Side-chain swaps in a minibinder against a bacterial ABC transporter protein

The site on this bacterial ABC transporter domain-containing protein posed a mixed chemical problem. Leucine, proline, methionine and tyrosine offered surface to bury, but lay among aspartates and backbone groups that are costly to strip of water without a polar partner.

Target sequence: MSLLEVRGLTVRDALTGALIVRDVHFCLEPGTCLGVVGESGSGKSLTCLALLGLAPPSLRVSGSVRFGGIDLLQAGRETVRGIRGKRIAMIVQQPMTAFDPLYSMGAQLLETLRATTSAFSEKESRGRIIEALEMMHIHNPLDMLKKYPYQLSGGMLQRCMIAVALLQRPDIIIADEPTTALDSMNQREVVAQFHWIRERFGTSLILVSHDLGVVRQLAQEVLVMKDGVGVEYGGAELFSAPRHPYTRYLVDTRASLSKAFERVMQCR

Starting minibinder, 77 residues: MSRYEEFRKKFNELLEEFYEVLREFMKGGRTKEPDEKLKKQFRKLMQRLYELFEKYPFYHDERDERRFERFYRRFLR

Backbone model:
Amino acid sequence: MSLLEVRGLTVRDALTGALIVRDVHFCLEPGTCLGVVGESGSGKSLTCLALLGLAPPSLRVSGSVRFGGIDLLQAGRETVRGIRGKRIAMIVQQPMTAFDPLYSMGAQLLETLRATTSAFSEKESRGRIIEALEMMHIHNPLDMLKKYPYQLSGGMLQRCMIAVALLQRPDIIIADEPTTALDSMNQREVVAQFHWIRERFGTSLILVSHDLGVVRQLAQEVLVMKDGVGVEYGGAELFSAPRHPYTRYLVDTRASLSKAFERVMQCR
Amino acid sequence: MSRYEEFRKKFNELLEEFYEVLREFMKGGRTKEPDEKLKKQFRKLMQRLYELFEKYPFYHDERDERRFERFYRRFLR
């Protein structure tokens, strides 16, 4: 039984009439990672927002999004609120949009945790926050809690965002371009952390990325999107034997860059 | 690119500029009042945000709107 089943997901701009996401289908199995790939403008990020009912008012969402027997697009607002942010967490492309720049990291993390549960004293809440930060390999969590979001590197801020998501022990993490703003060292660390989270907690992952290398490292299944349409959907074998011309183009473009680099080196 | 994706790209670029100005201000210490040069930078950013919302109505959420309102009250009043 799939943990998440998406059928006929369509997003239309009610102001212009344009179809931005058109009849998208996919499933997510428990403990697995689905990669959603495509170039900028393919609709992959909006697909993620639509799953959670977070599309802005100008966009109309239709289709079916079934999570544990509940269709999130048809469920009452209280039911969806009980799932969103708790059982399904989202990691946004720009971590600064996840944090209020006017408040310290400590104040925000404490407020977030206490908003989802009042079972803990302030001391207990801080202890859980420190533990989550340590799990994300943040070396000096007490010092980091005193800092503001703008005082943190993009990689550190990203790890804090992942830590916040883990405090709620979600069934699914939806990560929207989680490595795009990071240098290669921080990118590798985040990829390793997603691997670790899946292995340790059995958390399922939807990874939206334009980086085929990142997706290949994490995903068991891949949905390829172009112009709002899922043009190919399958296992990791589509990277070696793509069936759709666009998928082949994406794979060939990566291979062509590798060959061009080899020629420039001239030291073969 | 859809009209929503055009908005999202421009909004994210503006947000990055906002954080850069804020970072520069905080280097001078959080207890210091913003000087007129910094206030002018924030006003320009807020004006560009307003113009963006007028051109792309209903593509933003209330959380982002309230964040910029807090910045205005703290730094420009």

All structures and outcomes here were computed predictions, not measurements. Each trial applied several swaps to the working design, the best design up to that point, and was compared with it. Swaps always refer to binder residues.

Trial 1. The reading on Y4R+F58Y+R67K+R70E was a large predicted loss in affinity. No reliable placement on the target emerged. Previously, binder Y4 in helix 1 had rested against target L46, P56 and L59, while binder R70 in helix 3 formed a salt bridge with target D100. Adding charge to the first contact and reversing it at the second may both have hurt.

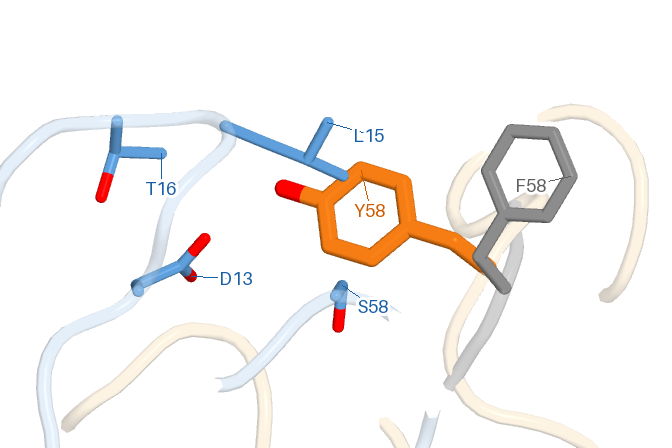
F58Y overlaid on the earlier pose, with the old side chain gray, the new one orange, and target D13, L15, T16 and S58 blue. In every panel, a dashed line is a polar contact in that particular model; the discussion ignores those that don't recur across predictions.

Trial 2. Y4D+L22I+R30T was flagged for a large predicted affinity loss. Its binding position was uncertain. Binder L22 had touched target P101 and Y150, and binder loop residue R30 had touched target Y148. Aspartate at binder position 4 plausibly suited the nonpolar patch poorly, although its effect was not isolated.

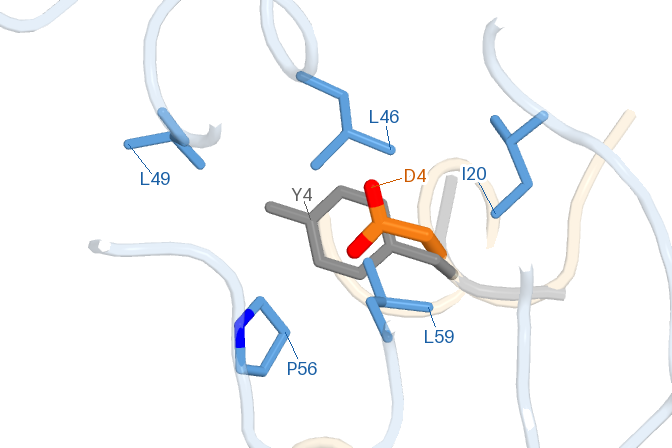
Y4D overlaid on the earlier pose, with target I20, L46, L49, P56 and L59.

Trial 3. Predicted engagement of the target by E5H+E16Q+L22K waned sharply. These helix 1 positions had met target G41, M96 and the P101/Y150 pair, respectively, and the variant gave no dependable complex. The cost of burying a charged lysine against proline and tyrosine rings was one possible cause.

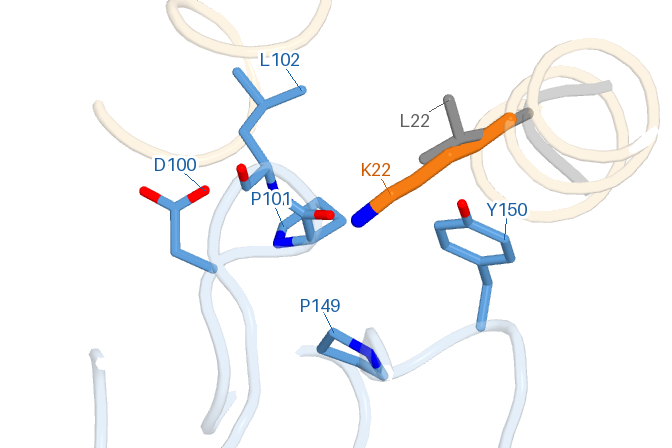
L22K overlaid on the earlier pose, with target D100, P101, L102, P149 and Y150.

Trial 4. The Y19F+R23K+Y59F+F71D variant was predicted to bind far worse. Its contacts could not be assigned. Binder Y19 had hydrogen-bonded to the backbone of target M96 and F99, and binder Y59 to target D13, whereas phenylalanine has no hydroxyl to offer. F71D also placed a charge where a ring had covered target P101 and L102.

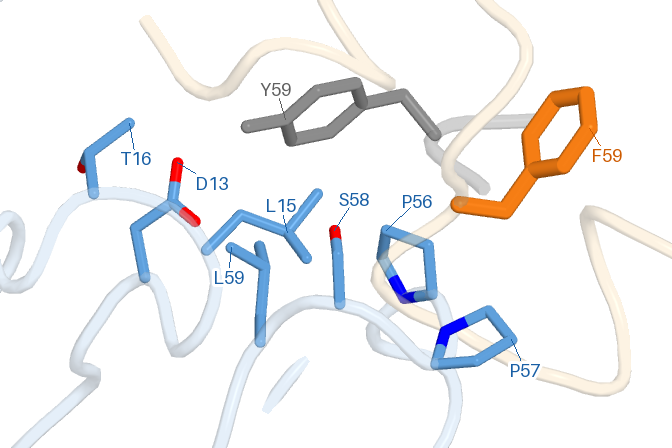
Y59F overlaid on the earlier pose, with target D13, L15, T16 and P56 through L59.

Trial 5. As for E5R+Y59L+R70Q, the binder ended up with weaker predicted binding. Its placement was unreliable, but leucine could not reproduce the hydrogen bond from binder Y59 to target D13, nor glutamine the salt bridge to target D100. Either loss may have mattered. The starting sequence remained the working design.

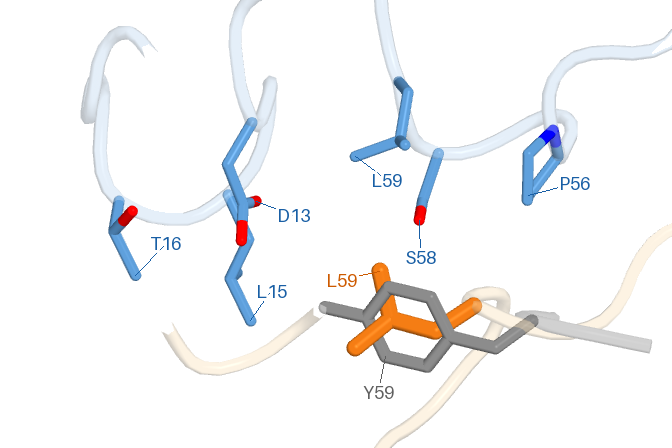
Y59L with target D13, L15, T16, P56, S58 and L59.

Trial 6. The reading on N12V+Y19W+R67V was a large predicted gain in affinity. In helix 1, W19 gave up the tyrosine's hydrogen bonds, kept contact with target M96, P101 and Y150, and also reached P149 and L157. Binder V12 still met target Q94, while V67 lost the arginine's bonds to the target backbone and had no stable partner. Elsewhere, binder L22 gained target L102, binder R70 gained a hydrogen bond to target Y103, and binder E5 left target G41. Broader burial by the indole may have outweighed the lost bonds, though no swap was tested alone. All three were carried forward.

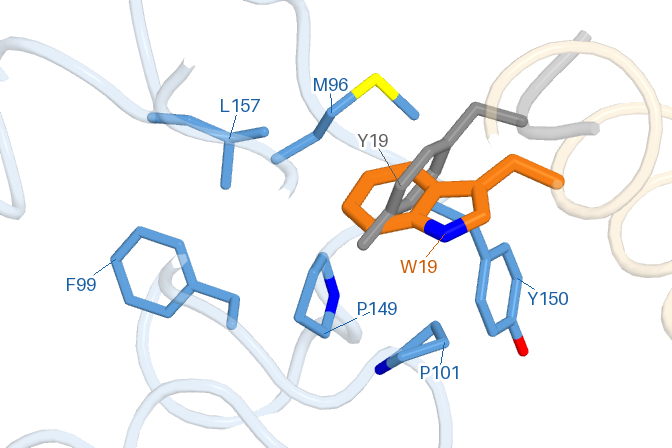
Y19W with target M96, F99, P101, P149, Y150 and L157.

Trial 7. M26R+P57A was flagged for a predicted affinity loss. Binder R26 in helix 1 kept target Y150 and added Y148, while binder loop residue A57 grazed target L15 but no longer S58. Binder R70 also lost its hydrogen bond and packing with target Y103. That indirect change may have contributed, but the local contacts did not explain the decline, and neither swap was kept.

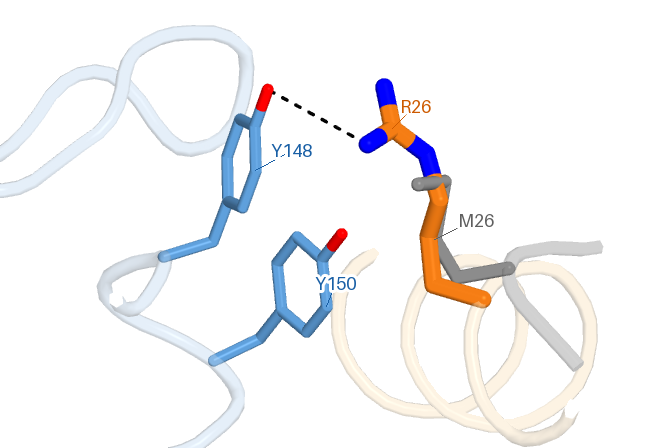
M26R with target Y148 and Y150.

Trial 8. Predicted engagement of the target by R63F+R70H intensified. In helix 3, R63 had only brushed target T97 and A98, whereas F63 lay against A98, F99 and D100. Binder H70 exchanged the salt bridge to target D100 for a hydrogen bond and touched L102 and Y103. Binder F58, V67 and R74 gained contact with target P57, D100 and L102, respectively. The rings appeared to fit this stretch better than flexible arginines, and the variant became the working design.

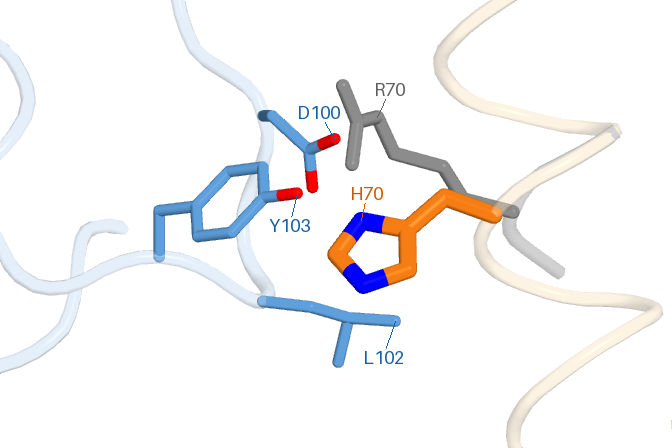
R70H with target D100, L102 and Y103.

Trial 9. The Y4R+M26Q+F71L variant was predicted to bind far worse. No trustworthy arrangement was obtained. In the working design, binder Y4 met target L46, L49, P56 and L59, binder M26 met target Y150, and binder F71 met target L102. More polar or smaller replacements probably matched these surfaces less well.

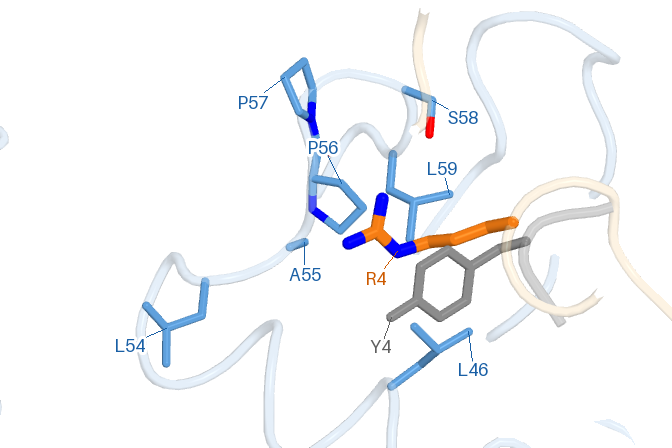
Y4R overlaid on the earlier pose, with target L46 and L54 through L59.

Trial 10. As for Y4W+F71L, the binder ended up with much weaker predicted binding. Both swaps preserved hydrophobic character, yet the complex was poorly defined. Tryptophan may have been too bulky beside target L46 and P56, or leucine may have covered target L102 inadequately. Because trial 9 also changed both positions, their effects remained entangled.

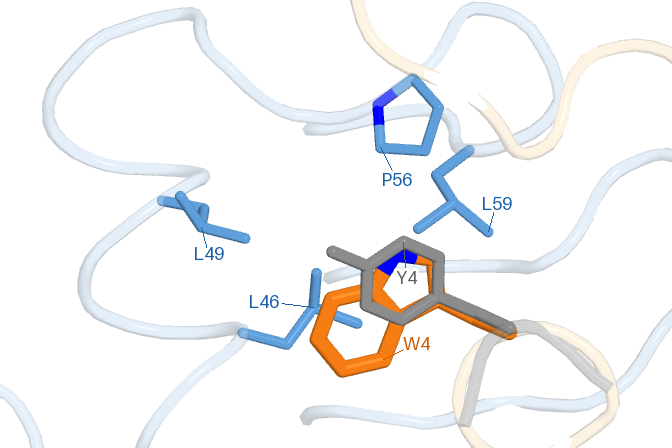
Y4W with target L46, L49, P56 and L59.

Trial 11. The reading on F58V+H60Y+F63L+V67A was a large predicted loss in affinity. The new geometry was uncertain. In the binder loop, F58 had lain against target P57 and S58, bonding to S58 through its backbone, while H60 made only glancing contact. Binder F63 and V67 had together covered target A98 through D100. Shrinking three contacting side chains likely removed useful packing.

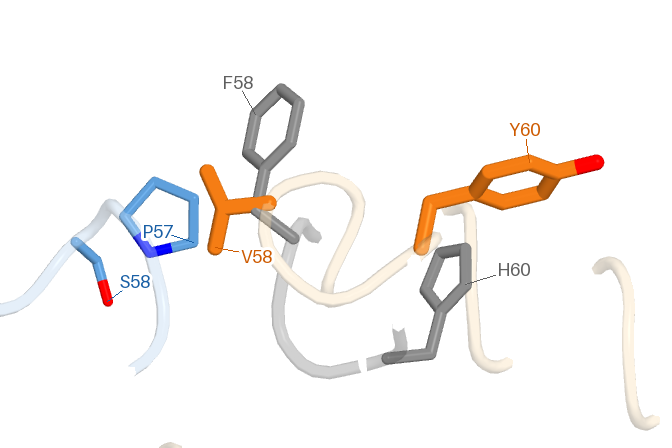
F58V and H60Y with target P57 and S58.

Trial 12. R3F+Y4M+L15M+R23L was flagged for a large predicted affinity loss. The variant, altered entirely in helix 1, could not be placed reliably. Binder R3 had skimmed target D13 and T16, binder L15 had met target M96 and T97, and binder R23 had hydrogen-bonded to the backbone of target Y150. Removing that bond or the ring of binder Y4 could have been responsible.

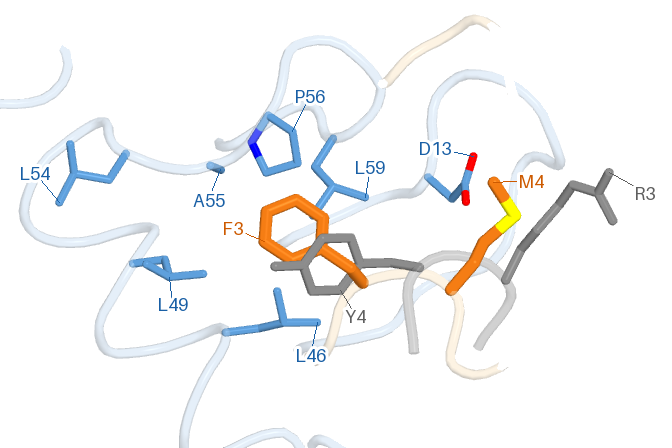
Y4M and R3F overlaid on the earlier pose, with target D13, L46, L49, P56 and L59 among the residues drawn.

Trial 13. Predicted engagement of the target by F63V+F75I waned sharply. No dependable binding mode remained. The two helix 3 rings had covered target A98 through D100 and L102, respectively. Their beta-branched replacements have less reach and are less suited to helices than leucine, so packing or helix stability may have suffered. The working design was still that of trial 8.

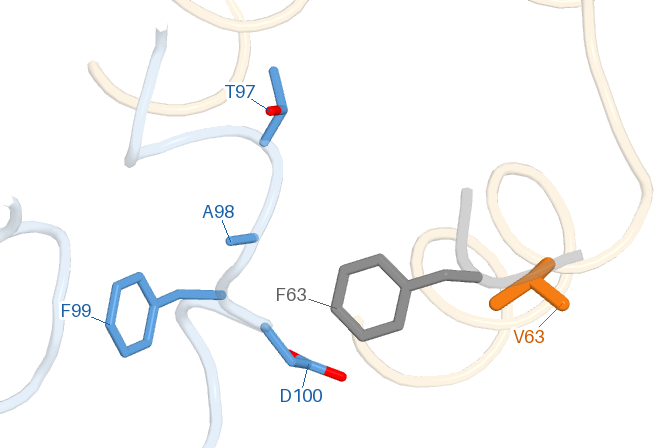
F63V overlaid on the earlier pose, with target T97, A98, F99 and D100.

Trial 14. The S2N+M26S+K32R+F63W variant was predicted to bind better. Binder W63 retained the packing against target A98, F99 and D100 and added a hydrogen bond to the T97 backbone. Binder N2 and S26 kept their predecessors' partners, target I20 and Y150, and loop position 32 still made no lasting contact. The indole's NH donor offered the clearest explanation, although it was not isolated. All four swaps were carried forward.

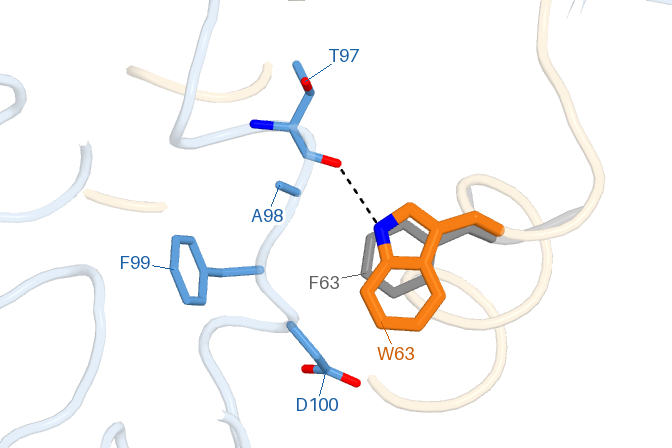
F63W with target T97, A98, F99 and D100.

Trial 15. As for E16R+M46I, the binder ended up with weaker predicted binding. Binder R16 still touched target M96, and position 46 in helix 2 had no steady target partner before or after. Binder R23, however, stopped packing against target Y150. The charge reversal may have disturbed this arginine two turns along the helix, or I46 may have affected the fold. Neither swap was kept.

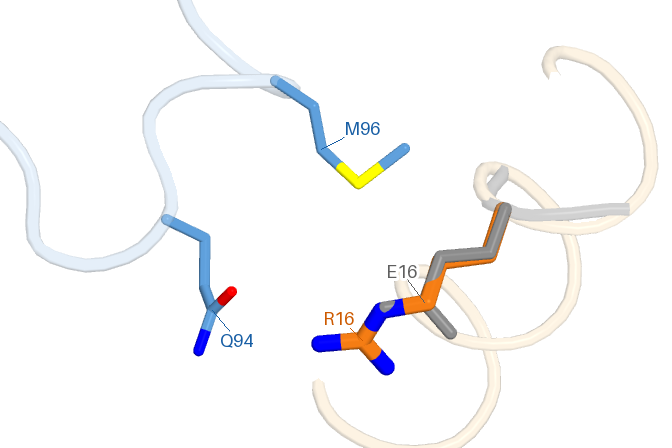
E16R with target Q94 and M96.

The best design overall came from trial 14 and differed from the start by S2N+N12V+Y19W+M26S+K32R+R63W+R67V+R70H. Its interface was modelled with confidence, and its predicted binding was far better than that of the starting design.

Final sequence: MNRYEEFRKKFVELLEEFWEVLREFSKGGRTREPDEKLKKQFRKLMQRLYELFEKYPFYHDEWDERVFEHFYRRFLR

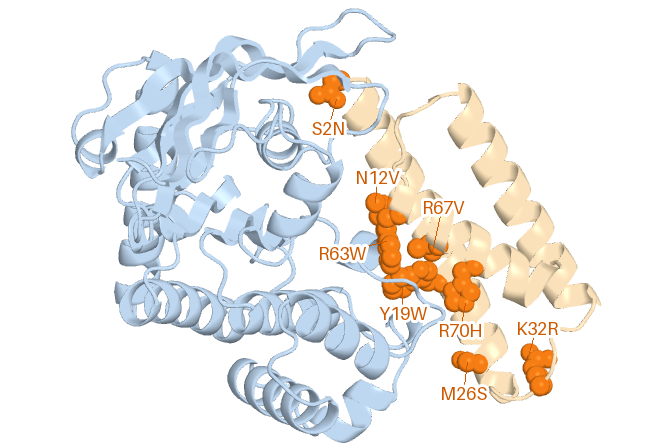
The final complex, with the target pale blue, the binder pale orange, and side chains that differ from the start as orange spheres.

The predictions favored broad aromatic packing supported by hydrogen bonds, although every preference was inferred from combined swaps. In helix 1, they favored tyrosine at position 4 against target L46, P56 and L59, tryptophan at 19 among target M96, P101 and Y150, and leucine at 22 and arginine at 23 beside target Y150. In the loop, binder F58 and Y59 supplied packing and hydrogen bonds to target S58 and D13, respectively. In helix 3, they favored an aromatic residue at 63, preferably tryptophan, histidine at 70 facing target D100, and phenylalanines at 71 and 75 over target L102. They disfavored combinations that put charge at binder positions 4, 22 or 71, set an acid opposite target D100, removed the hydroxyl of binder Y59, or traded interface rings for smaller aliphatic side chains.